# Editing a minibinder against a peptidase C39-like protein

The target was a peptidase C39-like domain-containing protein from an unclassified Caudoviricetes virus, possibly just one domain of it. The binder was a helical minibinder of 81 residues.

Target sequence: MERWVYFNPNPAGNRVGDCAVRAICKALELDWETVFTGLMVYACSLSDMPSANYVWGSYLARHGYHRKLVEQSERYIYTVNDFCADHPNGTYILCIDGHVVTVQDGKYYDTWDSGNEVPVYYWERSLQK

Starting binder: DLPIDLDEVRDALEFLDPEAKDRLFRIADGYRRYRAAGLKDVSDYAKDDPLVEYFFQVFNDSPSLADYFLRFIPALRELAQ

Folding the sequences together gives this model.
Amino acid sequence: MERWVYFNPNPAGNRVGDCAVRAICKALELDWETVFTGLMVYACSLSDMPSANYVWGSYLARHGYHRKLVEQSERYIYTVNDFCADHPNGTYILCIDGHVVTVQDGKYYDTWDSGNEVPVYYWERSLQK
Amino acid sequence: DLPIDLDEVRDALEFLDPEAKDRLFRIADGYRRYRAAGLKDVSDYAKDDPLVEYFFQVFNDSPSLADYFLRFIPALRELAQ
Repeated sequence: MERWVYFNPNPAGNRVGDCAVRAICKALELDWETVFTGLMVYACSLSDMPSANYVWGSYLARHGYHRKLVEQSERYIYTVNDFCADHPNGTYILCIDGHVVTVQDGKYYDTWDSGNEVPVYYWERSLQK
Repeated sequence: DLPIDLDEVRDALEFLDPEAKDRLFRIADGYRRYRAAGLKDVSDYAKDDPLVEYFFQVFNDSPSLADYFLRFIPALRELAQ
């Protein structure tokens, strides 16, 4: 609750189908239309949906991000909230089964409280320019 | 005007090979014809391509973005050369 920040950059207020666009908007500080247009271009090149991990991931890779696995424990579930607690500074894009959410400075930005979701991997900036 | 960063869009366009550029042109042209037909019979214009149908849905929900892409057609054709 306290780590969740409601965030919806969609100009029509829609809350479905655009989680990758939303997360990238927050991470790159770009408008929804800019990110969607970029993902549309990548989707055309890669012949898959903007929501496909390979499509939006390739877009992020071009923007200087690289991917790392989230280490899960056999004894407890590691959640988005746990990730926020461990990463109080910086910007990360978390991939969850069927969802994408950006964590920035220990808070997650989403249209719903995704804090109990279980991330599989995340993207972080490779180099700072 | 839409808050679109044209430099970011140009960077994304540099990712495209010629076949992907042609596909982008067909999506834009197909949507123009679909809208002129009154947004009916989407499969006739999207040719049963789920990606194209998805883009048509987004354009329907954001007419300003649709107008941007339709104005963009001459620039996209230049990039295809």

The site centred on the target's helical stretch from Trp32 to Leu46, with flanking loops and the helix bearing Arg62 and His63. All structures were computed, as was every verdict on whether an edit helped, hurt or preserved binding; nothing was measured.

Each step edited the parent sequence, meaning the best binder so far. Edited positions always belong to the binder.

## Step 1: D5P, E8L, E14R, F69M

Asp5 made a backbone hydrogen bond to target Thr34, and Glu8 touched target Leu30 and Thr34 and hydrogen-bonded to His63. Glu14 formed a salt bridge with target Arg62, and Phe69 met target Met40.

Compared with the parent sequence, this variant showed a large loss of predicted affinity. It could not be placed reliably on the target. Removing hydrogen-bonding groups and setting arginine opposite arginine may both have contributed.

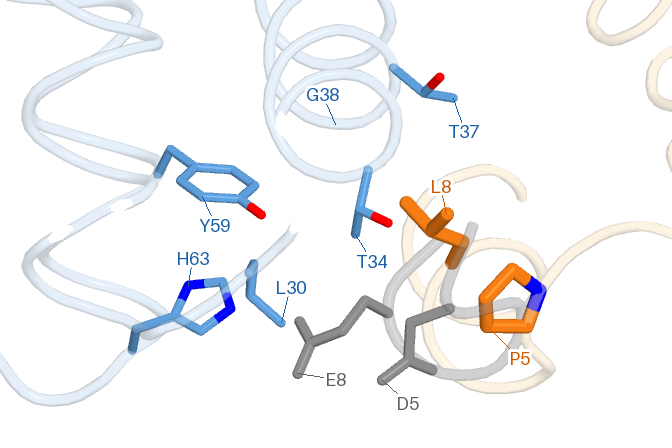
E8L and D5P laid onto the parent's pose near target Leu30, Thr34 and His63, with old side chains gray, new ones orange and target residues blue. These views use one predicted model apiece and draw its polar contacts as dashes; the text goes by what most predictions agree on, which may be fewer bonds.

## Step 2: L24K

Leu24, in the binder's second helix, rested against target Met40 and Cys44.

L24K sharply weakened predicted binding, and no dependable pose emerged. The likely cause was a charge pushed into a nonpolar patch, where lysine would shed water without gaining a partner.

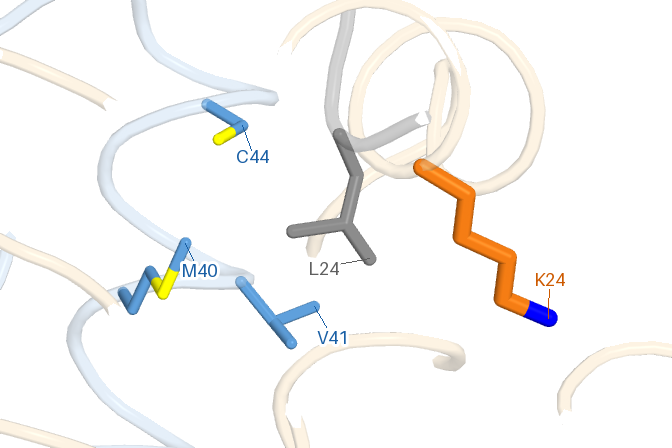
L24K laid onto the parent's pose beside target Met40, Val41 and Cys44.

## Step 3: L2G

Leu2, in the binder's opening loop, lay against target Glu33.

Per the model, L2G lowered affinity. Gly2 kept no lasting contact, and binder Pro3 lost target Asp31. Without a side chain here, the loop probably became looser and covered less of the target.

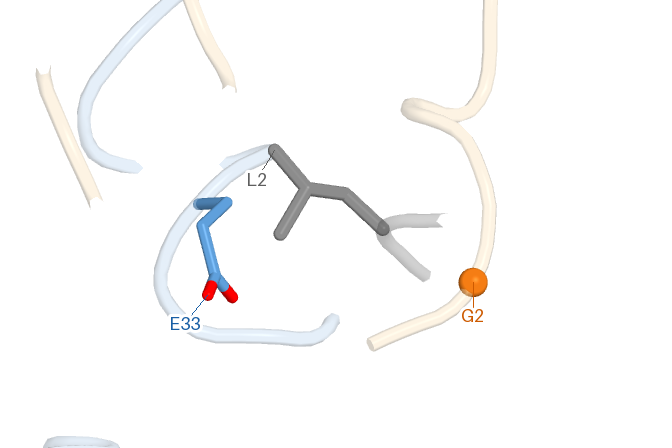
L2G with target Glu33.

## Step 4: L16A

Leu16, in the loop after the binder's first helix, contacted target Val41 and Ser45.

Carrying L16A, the binder was predicted to bind far better, and it became the parent sequence. Ala16 only grazed those residues, while binder Asp5 settled against target Thr34 and Pro3 left target Asp31. The contacts did not readily explain the gain, though leucine may have crowded this corner.

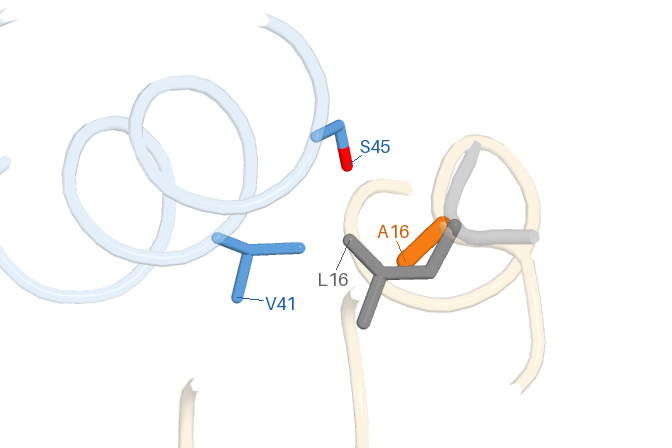
L16A beside target Val41 and Ser45.

## Step 5: E8Y, D11G, A20L, Y54F

Glu8 touched target Leu30, Thr34 and His63, and Asp11 paired with target Arg62. Ala20 sat against target Cys44 and Ser45, and Tyr54 against target Met49 and Pro50.

Once these edits were made, the modelled interaction was severely undermined, leaving no credible placement. Losing both acidic groups near target Arg62 and His63 was one plausible cause, and glycine may also have destabilized the first helix.

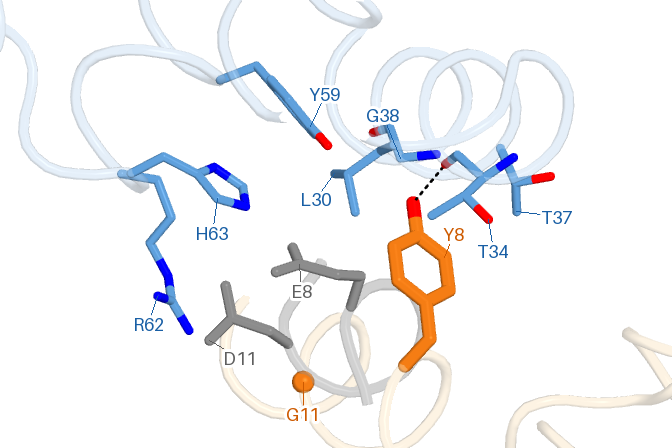
E8Y and D11G near target Thr34, Tyr59, Arg62 and His63.

## Step 6: A16I, R23L, L51I, Y68M

Ala16 skimmed target Val41 and Ser45, while Arg23 touched target Cys44 and hydrogen-bonded to Ser47. Leu51 met target Ala43, Cys44 and Met49, and Tyr68 touched target Glu33 and hydrogen-bonded to Thr37.

Relative to the parent sequence, predicted affinity fell steeply, and the pose was unresolved. The edits removed hydrogen-bonding groups and restored bulk at position 16, but their effects could not be separated.

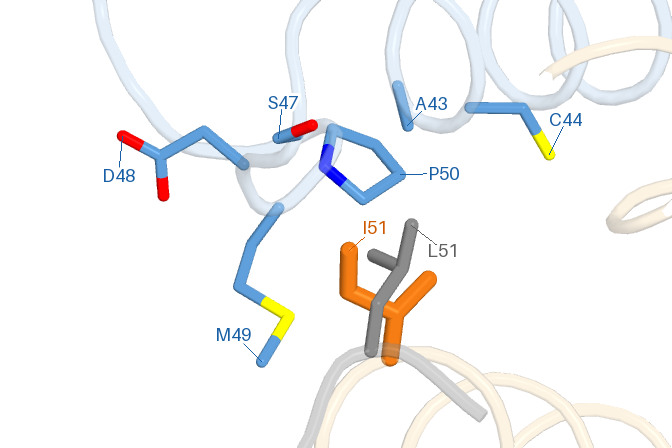
L51I near target Ala43, Cys44, Met49 and Pro50.

## Step 7: A16V, R23K, F59A, F69L

Ala16 and Arg23 began as in the previous step. Phe59 covered target Phe36 and Met40, and Phe69 also reached Met40.

The edits greatly weakened computed binding. Val16 pressed more fully against target Val41 and Ser45, but Lys23 lacked the hydrogen bond to target Ser47, and Ala59 and Leu69 fell out of contact. Binder Glu14 also lost its salt bridge. Stripping aromatic cover from target Met40 may have contributed.

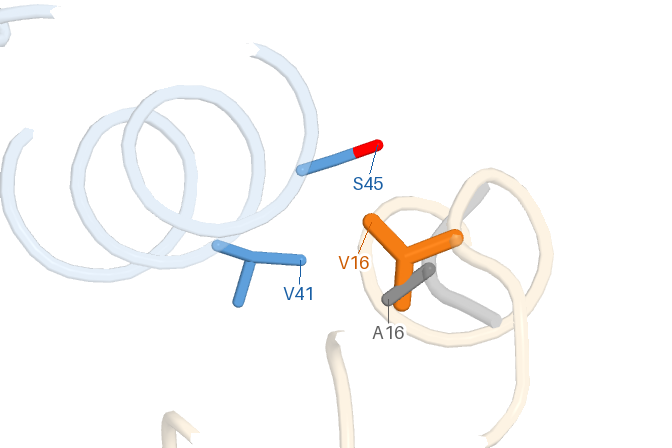
A16V beside target Val41 and Ser45.

## Step 8: E8M, Y54W, F59D, F72H

Glu8 hydrogen-bonded to target His63, and Tyr54 lay against target Met49 and Pro50. Phe59 covered target Phe36 and Met40, while Phe72 brushed target Thr37.

Per the model, this set lowered affinity substantially. Met8 touched target His63 without the hydrogen bond, and Trp54 extended to target Phe36 and Met40, but Asp59 and His72 held no stable contacts. A carboxylate was probably a poor match for the greasy surface Phe59 had covered.

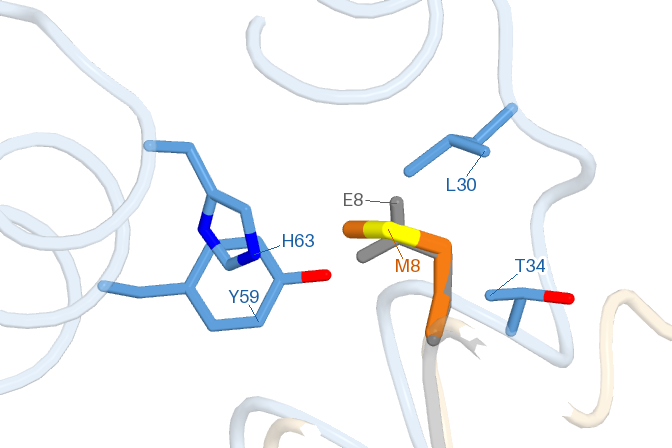
E8M among target Leu30, Thr34, Tyr59 and His63.

## Step 9: A20G, R23K, I27S, L51S

All these positions bordered target Cys44, Ile27 only faintly. Ala20 also met target Ser45, Arg23 bonded to target Ser47, and Leu51 reached target Ala43 and Met49.

Carrying these edits, the binder was expected to bind much worse than the parent sequence, and its position became uncertain. Together, the smaller side chains presumably left too little nonpolar surface around target Cys44.

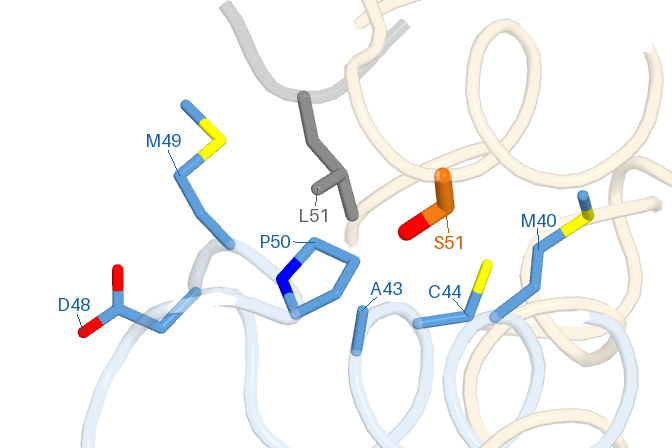
L51S laid onto the parent's pose near target Ala43, Cys44 and Met49.

## Step 10: L13K

Leu13, in the binder's first helix, leaned on target Val41.

Once L13K was made, the predicted interaction was badly undermined. Lys13 found no steady partner and the binder shifted, with Asp5 losing target Thr34 and Glu8 losing target Leu30. As at position 24, a charge seemed ill suited to a nonpolar seat.

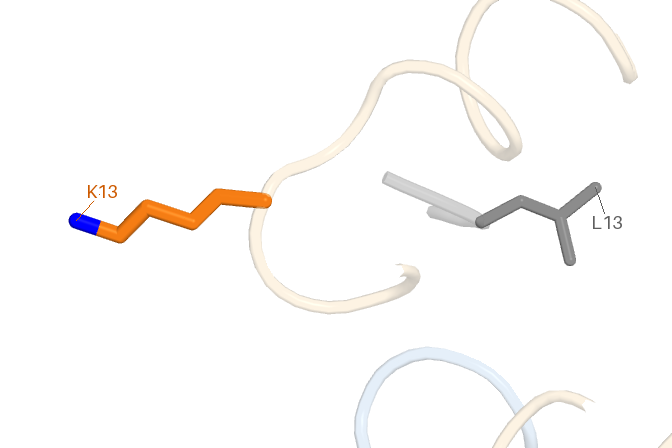
L13K, with the old binder laid onto the new pose and no target residue near enough to draw.

## Step 11: L2I, E14D, A20T, Y54M

In this parent sequence, Leu2 had no persistent contact and Glu14 paired with target Arg62. Ala20 touched target Cys44 and Ser45, and Tyr54 touched target Met49 and Pro50.

Compared with the parent sequence, the variant showed a gain in predicted affinity, and all its edits were carried forward. Ile2 engaged target Asp31 and Glu33, Thr20 and Met54 kept their predecessors' partners, and Asp14 only brushed target Arg62. Binder Glu8 traded target Leu30 and Thr34 for a hydrogen bond to target Tyr59, and Asp5 lost its backbone bond. Better seating of the binder's opening residues may have helped, but no single edit could be credited.

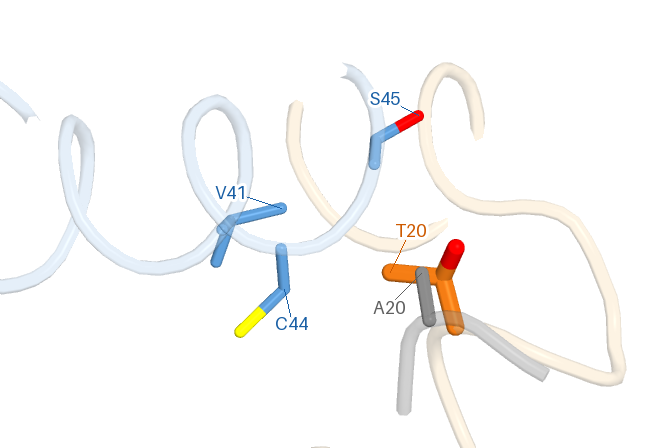
A20T beside target Val41, Cys44 and Ser45.

## Step 12: F15M

Phe15, late in the binder's first helix, touched target Tyr42, Ser45, Leu46 and Arg62.

F15M left predicted binding about as it was, and the parent sequence stayed. Met15 kept these partners except Leu46, while binder Phe55 gained target Phe36. A sizeable nonpolar side chain apparently sufficed without a ring.

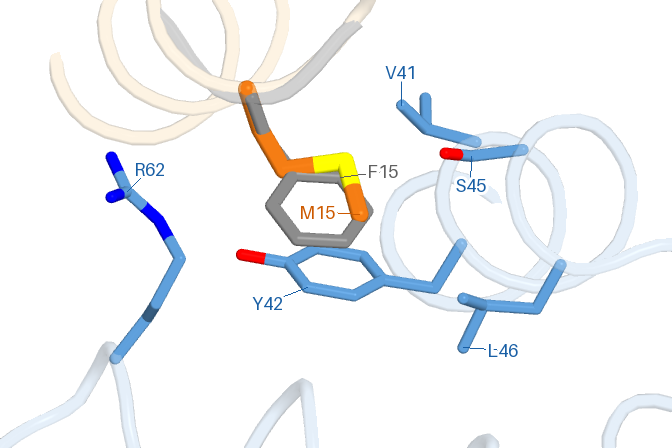
F15M among target Tyr42, Ser45, Leu46 and Arg62.

## Step 13: L65S

Leu65, in the binder's fifth helix, contacted target Trp32, Glu33 and Phe36.

Per the model, L65S did not appreciably alter affinity, and it was not adopted. Ser65 only skimmed target Pro11, Trp32 and Glu33. Binder Met54 and Phe55 picked up target Phe36, perhaps compensating for the missing leucine.

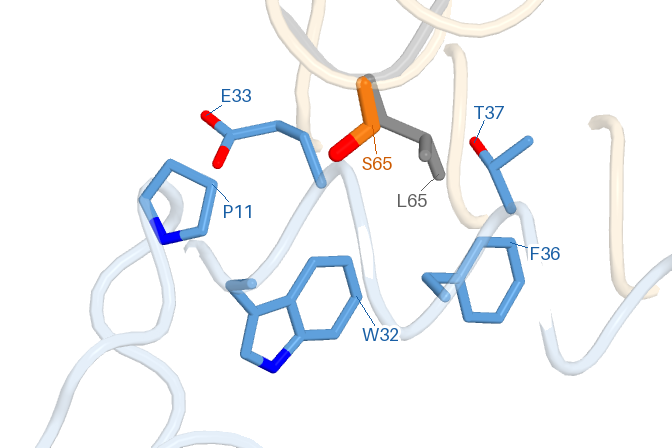
L65S near target Pro11, Trp32, Glu33 and Phe36.

## Step 14: I2N

Ile2 lay against target Asp31 and Glu33.

Carrying I2N, the binder was predicted to bind far worse. Asn2 disengaged, and binder Glu8 lost its packing against target His63. Together with the earlier glycine, this suggested that the loop benefited from nonpolar bulk, even beside acidic target residues.

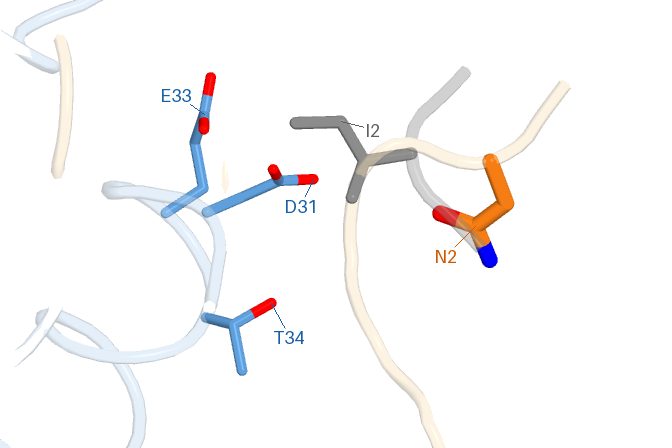
I2N near target Asp31, Glu33 and Thr34.

## Step 15: F15Y, F55Y, S62A, F72V

Phe15 occupied the target's Tyr42 and Leu46 patch, and Phe55 met target Met40, Cys44 and Pro50. Ser62 grazed the target's Asn10 to Ala12 loop and Trp32, and Phe72 rested on target Thr37.

With these edits, the modelled interaction was strongly undermined. Tyr15 lost target Leu46, Tyr55 exchanged target Cys44 for Met49, Ala62 detached, and Val72 scarcely reached target Thr37. Binder Glu8 also left target Tyr59. The added hydroxyls may have fitted poorly, though neither was tested alone.

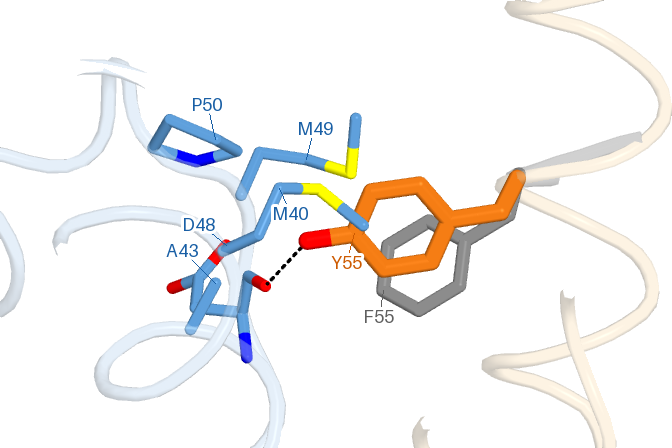
F55Y, with the old binder laid onto the new pose, near target Met40, Met49 and Pro50.

## Step 16: D5M, L24F, L51P, F72K

Asp5 touched target Thr34, Leu24 target Val41 and Cys44, Leu51 target Ala43 and Met49, and Phe72 target Thr37.

Against the parent sequence, the variant showed a large loss of computed affinity, with no trustworthy pose. Proline could have distorted the binder's fourth helix, and phenylalanine could have overfilled position 24.

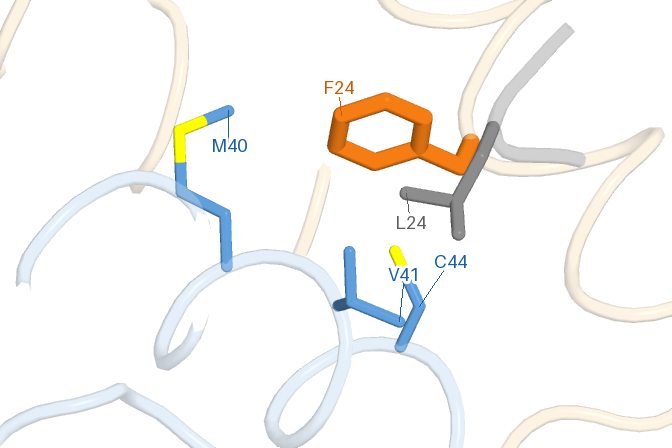
L24F beside target Met40, Val41 and Cys44.

## Step 17: I2V, D14R, F15N, F69M

Ile2 contacted target Asp31 and Glu33, and Asp14 grazed target Arg62. Phe15 spanned target Tyr42, Ser45, Leu46 and Arg62, while Phe69 met target Met40.

These edits weakened predicted binding considerably. Val2 retained only target Glu33, Arg14 had no steady partner, and Asn15 merely brushed target Arg62, although Met69 kept target Met40. Uncovering target Tyr42 and Leu46 and adding positive charge near Arg62 were both plausible costs.

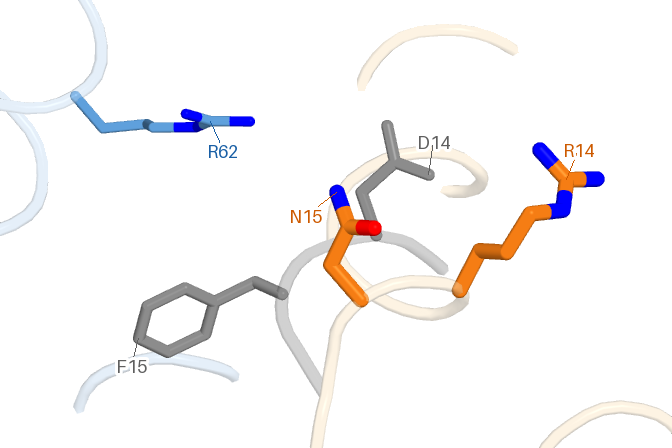
F15N and D14R, with the old binder laid onto the new pose, near target Arg62.

## Step 18: L65M

Leu65 sat against target Trp32, Glu33 and Phe36.

Per the model, L65M lowered affinity sharply. Met65 kept target Trp32 and Phe36 but lost Glu33. Farther away, binder Ile2 lost target Asp31, and Glu8 moved from target Tyr59 back to Leu30 and Thr34. Since serine had been tolerated, lost local contact was an unlikely explanation; the longer side chain may instead have disturbed the binder's seating.

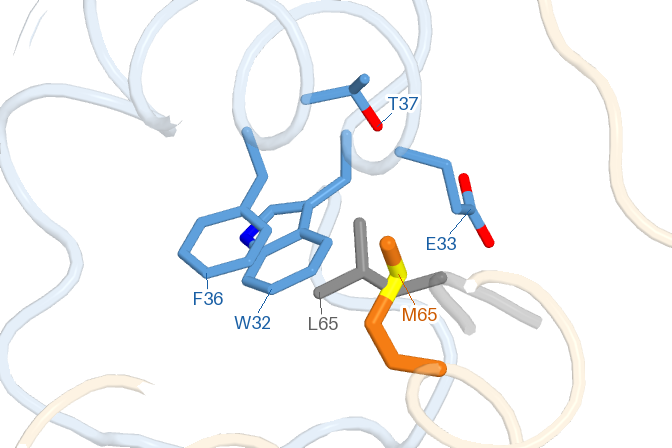
L65M among target Trp32, Glu33, Phe36 and Thr37.

## Step 19: L24V, L51D, L65Q, F72A

Leu24 met target Val41 and Cys44, and Leu51 met target Ala43 and Met49. Leu65 touched target Trp32, Glu33 and Phe36, and Phe72 touched target Thr37.

Carrying these edits, the binder was predicted to bind much worse, and its pose shifted. Val24 kept its partners, but Asp51 disengaged, Gln65 lost target Glu33, and Ala72 hardly reached target Thr37. Charge at position 51 and a longer side chain at 65 were possible causes, neither isolated here.

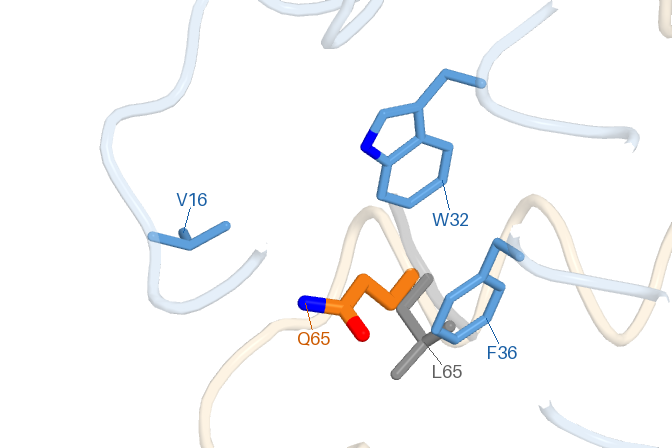
L65Q, with the old binder laid onto the new pose, near target Val16, Trp32 and Phe36.

## What this target wants from a binder

The best design came from step 11 and combined L16A with L2I, E14D, A20T and Y54M. It was predicted to bind far better than the starting binder, with a confidently modelled interface.

Final binder: DIPIDLDEVRDALDFADPETKDRLFRIADGYRRYRAAGLKDVSDYAKDDPLVEMFFQVFNDSPSLADYFLRFIPALRELAQ

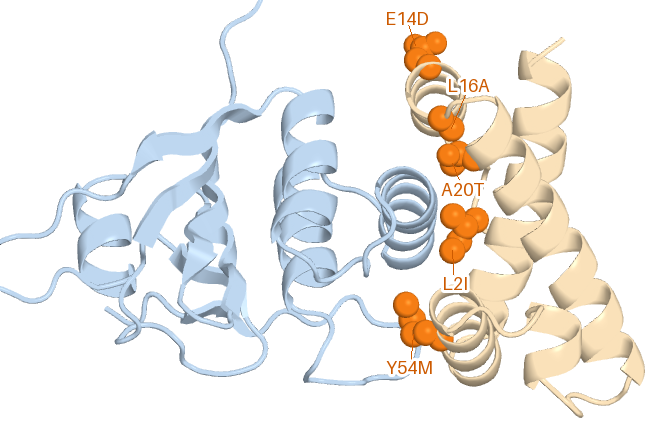
The final complex, with the target pale blue, the binder pale orange and side chains differing from the start as orange spheres.

The predictions favored nonpolar cover over the target's central helix. Binder Leu24 met target Val41 and Cys44, while Phe55, Val58, Phe59 and Phe69 covered target Phe36 and Met40 between them. Binder Leu51 and Met54 reached target Met49, and Tyr68 and Phe72 met target Thr37. Around the edge, binder Glu8 hydrogen-bonded to target Tyr59 and His63, Asp11 bonded to target Tyr42 and Arg62, and Arg23 bonded to the backbone of target Cys44.

Single edits gave the firmest guidance. The predictions favored alanine over leucine at binder position 16, nonpolar bulk at 2, phenylalanine or methionine at 15, and leucine or serine at 65. They disfavored lysine at 13 or 24, glycine or asparagine at 2, and methionine at 65. Acidic residues at 51 or 59 and arginine at 14 also looked worth avoiding, but that evidence came only from combined edits.